# Fitting a nanobody to an N-acetyltransferase domain

The chemical problem at this site was to cover an uneven surface of helix, strand and loop, where nonpolar side chains lie among acids and bases. Burying the nonpolar groups pays, but any charge or backbone group stripped of water needs a new partner. The target was an N-acetyltransferase domain-containing protein from Desulfobulbaceae, possibly just one domain of it, and the binder was a 123-residue nanobody. Every structure here was predicted, and the effect of each substitution was judged from the modelled interface, with nothing measured.

Target sequence: MVAAVNFRPATPEDIPLLAGHHRMMFEEMRALNNTITPADSCCCPGRSITGSAHSPAQFLSAPVPDFDKLEASMRKKLSLQMADGSCIAWIAESDRPVASGGVSMISTVPVPEDPTLEIAFLHSVFTEKKMRNQGIASAILDRLLDHCRQKGIKRVQLNAGEAGRRVYRKKGFQALDGVMLCWL

Starting nanobody: QVQLQESGGGLVQPGGSLRLSCAASGDIFSSTWNGWYRQAPGHQRELVAVKTSKDFTYYTESVKGRFTISRDNARKMVYLQMNSLKPEDTAVYYCNAYVYDKRSDDVYYNAYWGQGTQVTVSS

The predicted pose of the binder on its target:
């Protein structure tokens, strides 16, 4: 039986927790990708096998992460945007917080299917390992999506890691071709 | 310096209504986060309702449909309309505001709290 888990909105007092979860999510994602041996993904990788576009080649071209700067930037973003509600987050807790997730409103351009000028960007969905596979991330997503519906948001986007893809598809997300990234 | 002062509490019978008011004073221009919290004896303070300037609104499950938070920016007032009151709503109610402090590079808000107003629901 799953222990009783309560859900509440985050307040500005939760910023250290939220920024920490955001950092932990990326640290874990990078550690998983780095379990491939360094020889397979080093400076001269085999492009057909060790350099697959999904894993090593993608990360070899990305900037080297600085997780201290990541966490500090996230605290600054949350401080600017949680107070007015343009970024909101939900927290799952039992005796202490064990999961969180957030959504931010982003100015964008209209498209024929949606002439409005905002999208919502879901981000920072993280559940501590011991509490996974109990529907907690799904329940956080429901609350974030309900907020977006209440605001009249037509488009919600996210960047899906492999582990979360199934949960997001069940919530109605579809993978899009044509999203492109250039590191500058 | 922002100061918050609650009023409108009192004794009411189950099923009754109260309207709490929170007056803001000082140099605050636009509080962007306004909350109501409550604390019953022997319990931790709990969040009851939130309203932000960009239209985030939240109510804790036990008060949903019965309580309404609202703002009057011209009068610098925040309200909590409480209908269909139950004995379980008995608590000291606090209004709160979080105001971003751009002079800080770490945790970047100032929290402001009122002194509280007692709400008692009993037969």
């Amino acid at each position: 039986m799953v222990a009783a888990v309560n859900f509440r909105p985050a307040t500005p007092e939760d910023i250290p927790l939220l920024a920490g979860h955001h950092r932990m999510m990326f640290e874990e994602m990078r550690a998983l990708n780095n379990t491939i041996t360094p020889a397979d993904s080093c400076c001269c990788p085999g492009r057909s096998i060790t350099g697959s576009a999904h894993s090593p080649a993608q990360f070899l071209s990305a900037p080297v992460p600085d997780f201290d700067k990541l966490e500090a930037s996230m605290r600054k973003k949350l401080s600017l945007q949680m107070a007015d509600g343009s970024c909101i987050a939900w927290i799952a807790e039992s005796d202490r917080p064990v999961a969180s997730g957030g959504v931010s409103m982003i100015s964008t351009v209209p498209v024929p299917e949606d002439p409005t000028l905002e999208i919502a960007f879901l981000h920072s969905v993280f559940t501590e390992k011991k509490m996974r596979n109990q529907g907690i991330a799904s329940a956080i997503l429901d609350r974030l999506l309900d907020h977006c519906r209440q605001k009249g948001i037509k488009r919600v986007q996210l960047n899906a890691g492999e582990a979360g893809r199934r949960v997001y598809r069940k919530k109605g997300f579809q993978a899009l071709d044509g999203v492109m990234l250039c590191w500058l | 310096q922002v100061q918050l002062q609650e009023s409108g509490g009192g004794l009411v019978q189950p099923g009754g209504s109260l309207r709490l008011s929170c007056a803001a004073s000082g140099d605050i221009f636009s509080s962007t986060w306004n909350g109501w919290y409550r604390q019953a004896p022997g319990h931790q303070r709990e969040l009851v309702a939130v309203k932000t300037s960009k239209d985030f609104t939240y109510y804790t499950e036990s008060v949903k449909g019965r309580f309404t938070i609202s703002r009057d920016n011209a009068r610098k007032m925040v309200y909590l309309q409480m209908n269909s009151l139950k004995p379980e709503d008995t608590a000291v109610y606090y209004c709160n505001a979080y105001v971003y402090d751009k002079r800080s590079d770490d945790v970047y808000y100032n929290a402001y709290w009122g002194q509280g107003t007692q709400v008692t629901v009993s037969s």

Numbering runs sequentially along each chain, not by an antibody scheme.

In the starting model, the binder's CDR1 lay against target T11, P12, A83 and D84. CDR2 reached from the target's D84–G85 turn across strand residues P9, I88 and W90 to H147 and K151. CDR3 met the target helices carrying P12, E13 and R75 to L80.

## W33H + S53N + Y58L

This candidate came out far behind the starting design in the prediction. Binder W33 had rested on target T11, P12 and A83, and binder Y58 on target P9 and W90, while S53 only grazed the surface. The variant had no reliable placement, so its contacts could not be read. Shrinking both aromatics may have removed too much anchoring surface, and the substitutions were set aside.

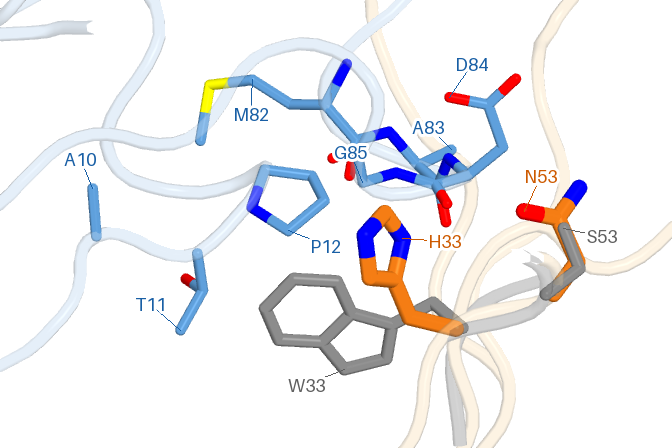
W33H and S53N, laid onto the earlier pose near target T11, P12, A83 and D84, with old side chains gray, new ones orange and target residues blue. Only one of the repeated predictions is pictured each time, with dashes for its possible hydrogen bonds; only those that persist from model to model count as bonds in the text.

## K54R + F56D + Y100F

These substitutions came out ahead in the prediction, and the candidate became the best design so far. Binder R54 formed a salt bridge with target E118, although it sat near the like charge of target K151. Binder D56 gave up the phenylalanine's contacts with target P9 and I88 but paired with K151.

The pose shifted, taking binder residue 100 from target S79 and L80 to P12, M82 and A83, a largely nonpolar patch suited to phenylalanine. Binder W33 now hydrogen-bonded to the backbone of target M82. Both charge pairing and packing plausibly helped.

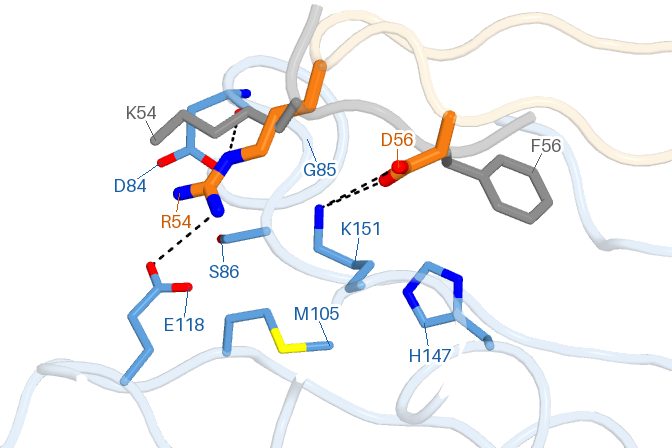
K54R and F56D, with target D84, G85, E118, H147 and K151.

## S53G + R54P

The pair fell behind the best design so far in the prediction. Binder S53 had hydrogen-bonded to the backbone of target M82, A83 and G85, whereas glycine made no lasting contact. Proline at binder 54 still touched target G85 but lost the E118 salt bridge and the bond to the D84 backbone. With neither charge nor a donor group, it was probably a poor match for this turn.

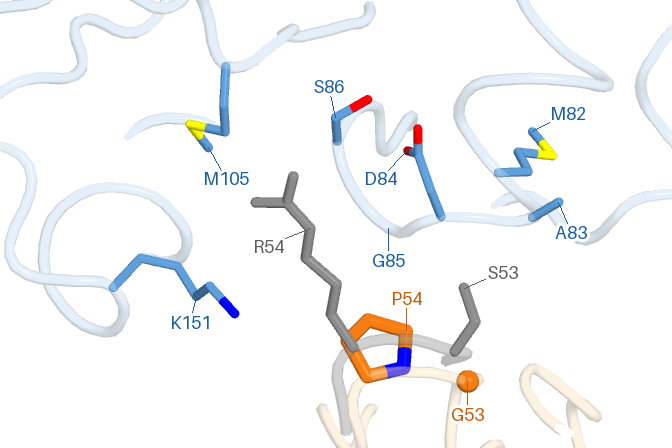
R54P and S53G, beside target M82 to S86 and K151.

## S30G + D56S + K102R

The prediction put this candidate behind. Binder positions 30 and 102 had little or no target contact either way. Binder S56 hydrogen-bonded to target K151, but the salt bridge and the contact with target H147 were gone, suggesting that a neutral hydroxyl served that lysine less well than a carboxylate.

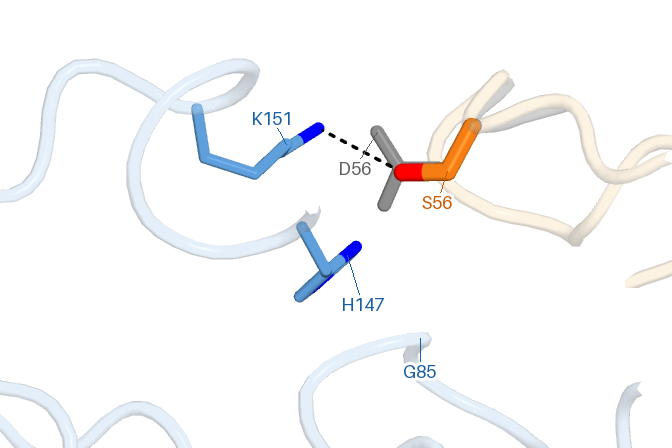
D56S, with target G85, H147 and K151.

## V50R + D105L + V107P

This candidate came out about level and was not kept. Binder residue 50 loosened its contact with target P9, residue 105 lost a marginal one with K76, and P107 left S79 and L80. Meanwhile binder D106 paired with target R75, and binder Y108 met target S79, so CDR3 may have compensated through neighbouring residues.

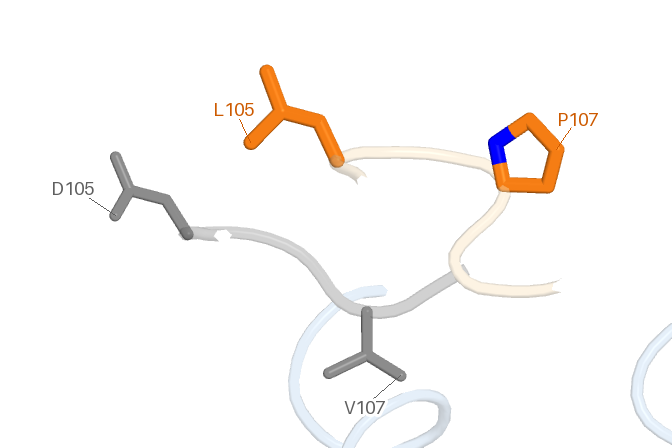
V107P and D105L, with the old binder laid onto the new pose and no target residue close enough to draw.

## S53V + Y58L + N110S

Ahead in the prediction, this candidate became the best design so far. Binder V53 traded serine's backbone hydrogen bonds for packing against target D84. Binder L58 kept target P9 and I88, good aliphatic partners, while giving up the tyrosine's contacts with W90 and H147. Position 110 stayed away from the target.

Binder R54 also gained a bond to the backbone of target G85, and framework E61 made a backbone hydrogen bond with target F7. The smaller leucine may have let the binder settle against the strand. Y58L had been in the first candidate too, so its effect seemed to depend on its company.

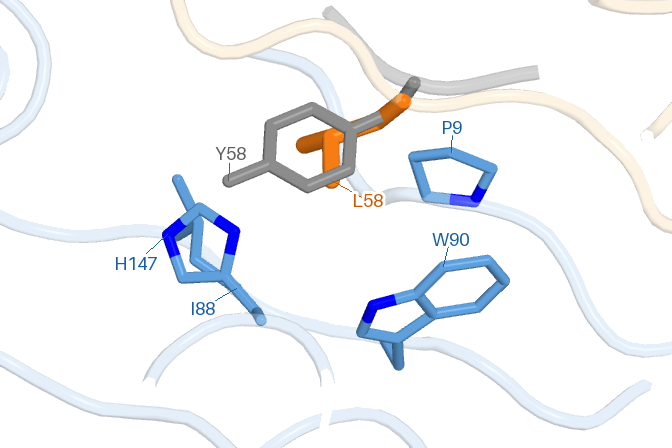
Y58L, against target P9, I88, W90 and H147.

## R54N + Y98L + F100Q

Here the candidate came out behind. Binder N54 preserved the bonds to the backbone of target D84 and G85 but lost the E118 salt bridge. Binder L98 lost target T11 and the hydrogen bond to E13. Binder Q100 bonded to the backbone of target A83 but left P12 and M82. New hydrogen bonding apparently did not repay the lost charge and aromatic surface.

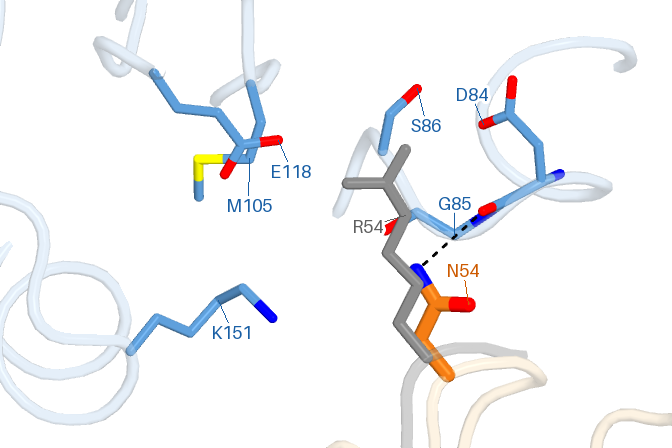
R54N, near target D84, G85, S86 and E118.

## S31N + S104G

The prediction barely separated this pair from the best design so far, which stayed in place. Binder S31 had hydrogen-bonded to the backbone of target A83, which asparagine only brushed, and position 104 had no steady contact either way. That bond appeared dispensable, unless the glycine offset its loss.

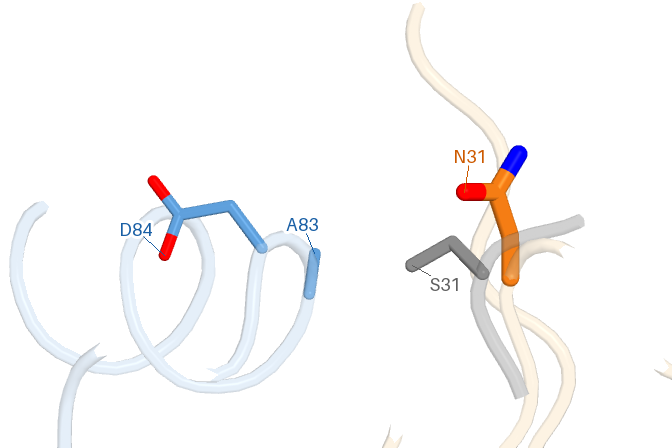
S31N, beside target A83 and D84.

## L58Y + F100Y

Restoring both tyrosines left the candidate far behind in the prediction. Binder Y58 met target P9 and W90 instead of P9 and I88. Binder Y100 kept the phenylalanine's neighbours, target P12, M82 and A83, but brought a hydroxyl to them. Binder W33 lost its packing against target M82, and framework L47 left target T11. The extra bulk may have unseated the interface, though neither tyrosine could be blamed separately.

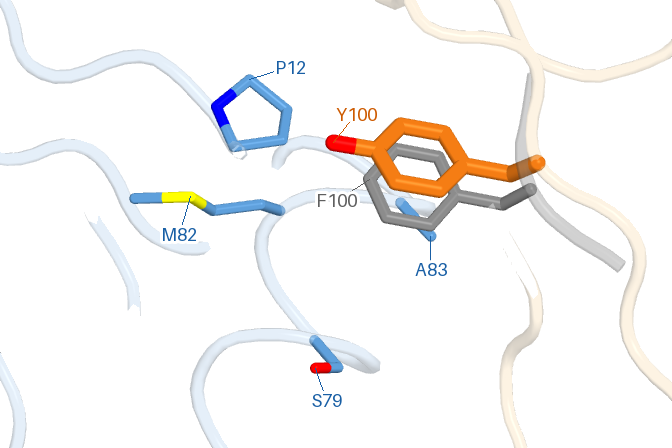
F100Y, among target P12, S79, M82 and A83.

## V53R + Y109F

This pair came out behind. Binder R53 lay against target D84 as valine had, with no salt bridge, and binder F109 still covered target P12 and E13. Binder S31 and R54 lost their bonds to the backbone of target A83 and G85, respectively, perhaps because arginine crowded the turn.

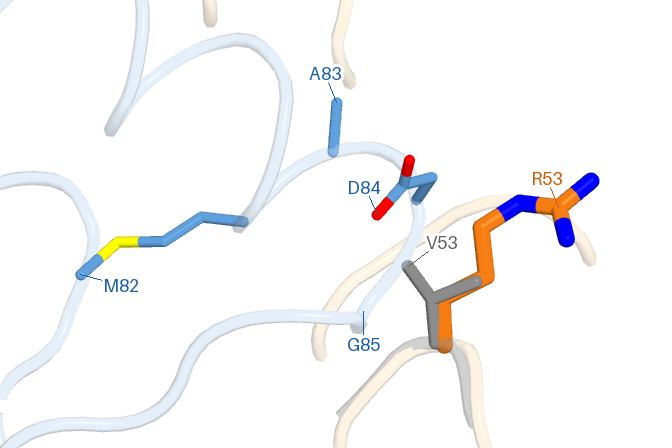
V53R, next to target M82, A83, D84 and G85.

## W33Y + Y59F + Y109R

The candidate trailed in the prediction. Binder W33 had spanned target T11, P12 and M82 and bonded to the M82 backbone, whereas tyrosine reached only P12. Binder R109 lost target P12 and E13, despite the acid's complementary charge, and position 59 remained marginal. Losing ring coverage around target P12 was a likely cost.

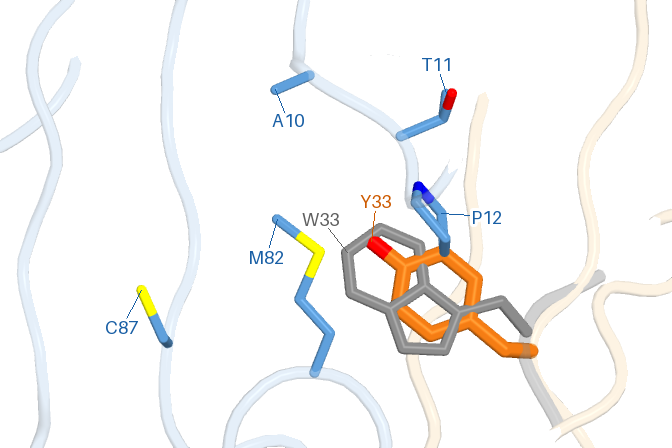
W33Y, with target T11, P12 and M82.

## S31A + V53G + V107L

These substitutions also came out behind. Binder A31 lost the bond to target A83, and binder G53 no longer leaned on target D84. Binder L107 reached target K76, L80 and the backbone of S79, but binder F100 slid from target P12 toward S79 and L80. Gains along that helix seemingly did not cover the losses at P12 and the turn.

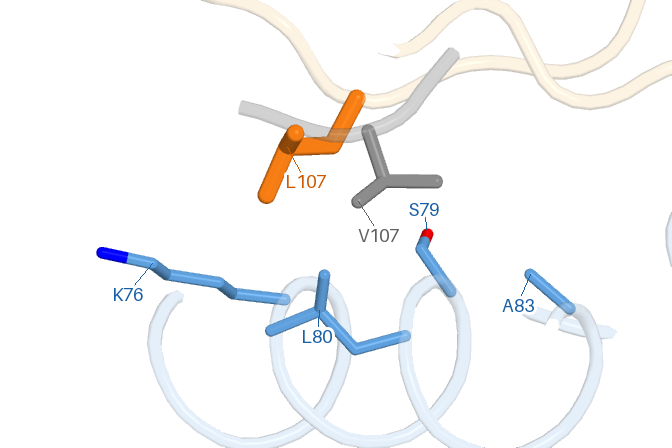
V107L, along target K76, S79, L80 and A83.

## S31W + L58R

The prediction placed this candidate far behind. Binder W31 rested on target A83 without serine's hydrogen bond. Binder R58 left target I88, lay against P9, W90 and H147, and hydrogen-bonded to H147 and Q150. The contacts alone did not explain so large a drop, though a charge on this nonpolar strand surface could be costly to desolvate.

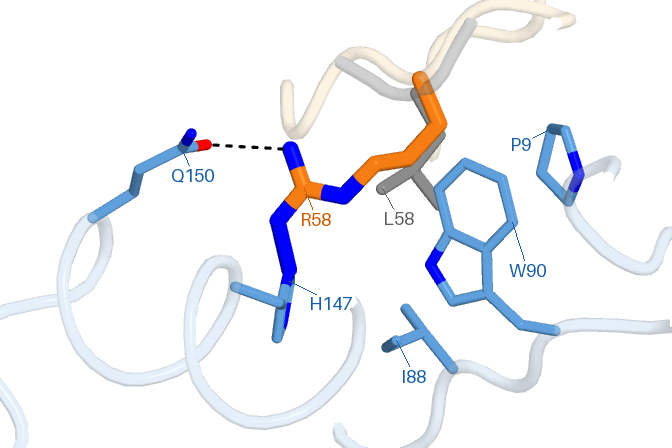
L58R, with target P9, I88, W90, H147 and Q150.

## Y98A + F100V

With these smaller side chains, the candidate came out behind. Binder A98 merely grazed target P12, where tyrosine had covered T11, P12 and E13, and binder V100 kept only target A83. Binder Y109 found backbone bonds at target S79 and A83, which apparently could not replace the two rings.

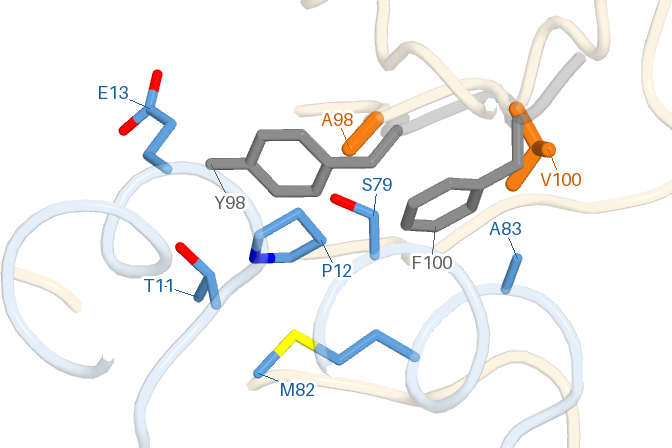
F100V and Y98A, facing target T11, P12, E13, M82 and A83.

## V53L + Y98V + K102Y

This candidate finished far behind in the prediction. Binder L53 lost target D84, and binder V98 kept only target P12, forfeiting the E13 hydrogen bond. Binder Y102 gained target L80 and A83, but binder E61 lost its bond to target F7. Every candidate that replaced Y98 fell behind, consistent with an anchoring role, although each carried other substitutions.

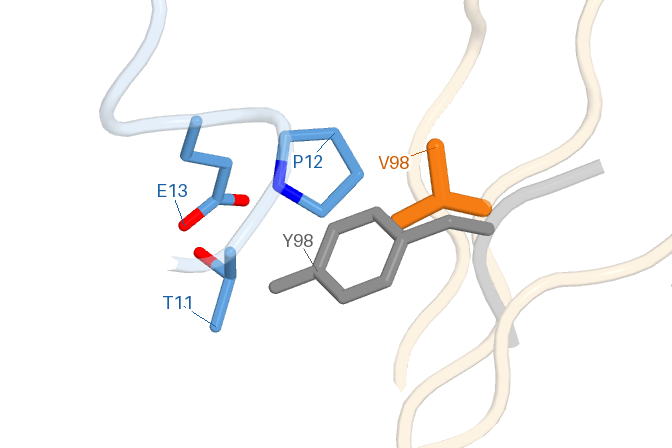
Y98V, over target T11, P12 and E13.

## T57S + S104G

The pair came out ahead in the prediction and became the best design so far. Neither binder position held a steady target contact before or after, so the contacts did not explain the gain. S104G had made no clear difference alongside S31N, which points either to T57S or to a benefit that S31N had masked.

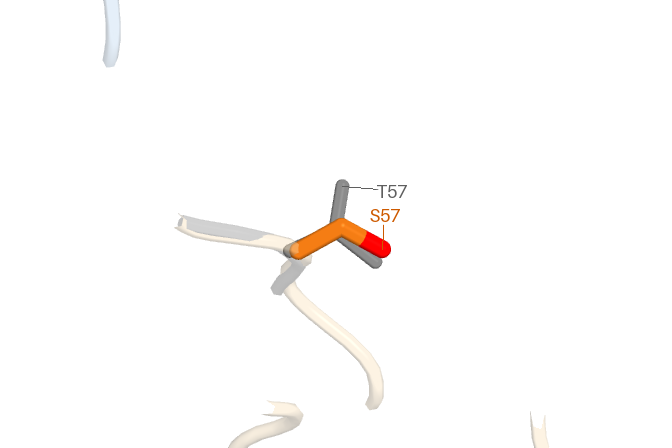
T57S, with no target residue close enough to draw.

## V50L + V107R

This candidate came out roughly even and was not carried forward. Binder residue 50 moved from target P9 to T11. Binder R107 kept target S79 and L80 and added A83, presumably using its long aliphatic stem. Both positions seemed tolerant, even though binder R54 lost its bond to target G85.

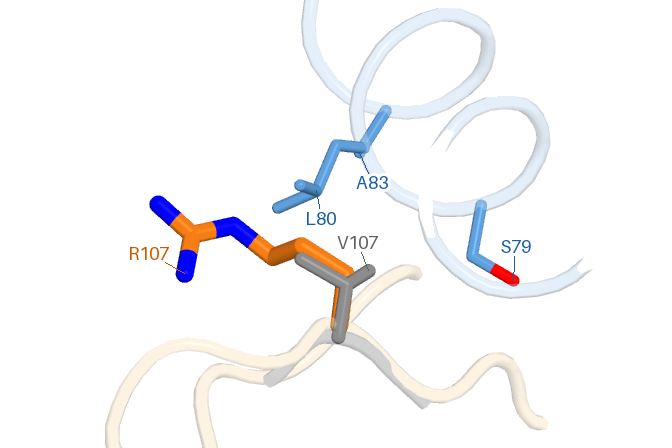
V107R, against target S79, L80 and A83.

## W33F + F100L + K102R

The prediction left this candidate behind. Binder F33 kept target T11 and P12 but lost M82, having no indole NH to offer its backbone. Binder L100 exchanged target P12 and M82 for S79 while keeping A83, and binder R102 only skimmed target L80. Uncovering M82 from both sides was the likeliest cost.

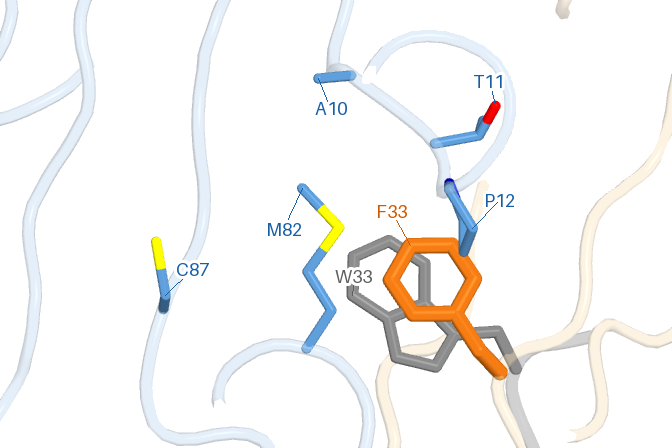
W33F, with target T11, P12 and M82.

## What this target wants from a binder

The best design overall carried S53V + K54R + F56D + T57S + Y58L + Y100F + S104G + N110S. It came out far ahead of the start in the prediction, with a confidently modelled interface.

Final nanobody: QVQLQESGGGLVQPGGSLRLSCAASGDIFSSTWNGWYRQAPGHQRELVAVKTVRDDSLYTESVKGRFTISRDNARKMVYLQMNSLKPEDTAVYYCNAYVFDKRGDDVYYSAYWGQGTQVTVSS

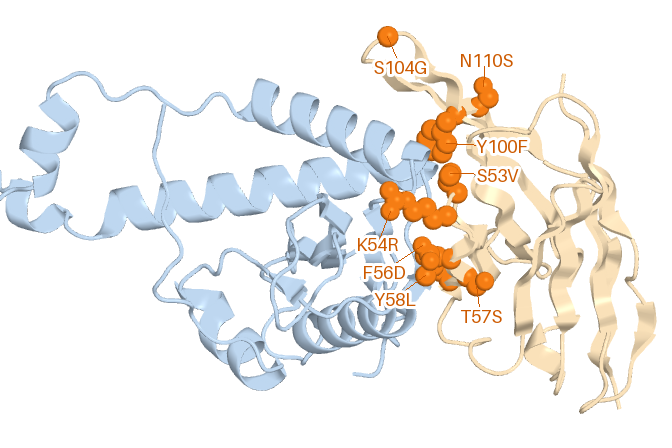
The whole final complex, with the target pale blue, the binder pale orange and side chains that differ from the start as orange spheres.

The predictions favored an aromatic cluster around target P12. Binder W33 and F100 shared it and M82, with the tryptophan also bonding to the M82 backbone, while Y98 and Y109 covered target P12 and E13. On the strand surface, they favored a compact aliphatic residue at binder 58, meeting target P9, I88 and W90, with L47 and V50 also against P9.

Around that core, they favored matched charges: binder R54 with target E118, and binder D56 with target K151. The final model also paired binder E61 with target R143 and binder D106 with target K76. At the target's D84–G85 turn, binder V53 supplied modest packing and R54 supplied backbone hydrogen bonds. Binder positions 50 and 107 appeared more forgiving.

Since substitutions came in groups, these preferences remain inferences. The predictions argued against smaller residues at binder 33, 98 and 100, against removing the charges at 54 and 56, and against bulky residues at 53 and 58, even where the replacement offered new hydrogen bonds.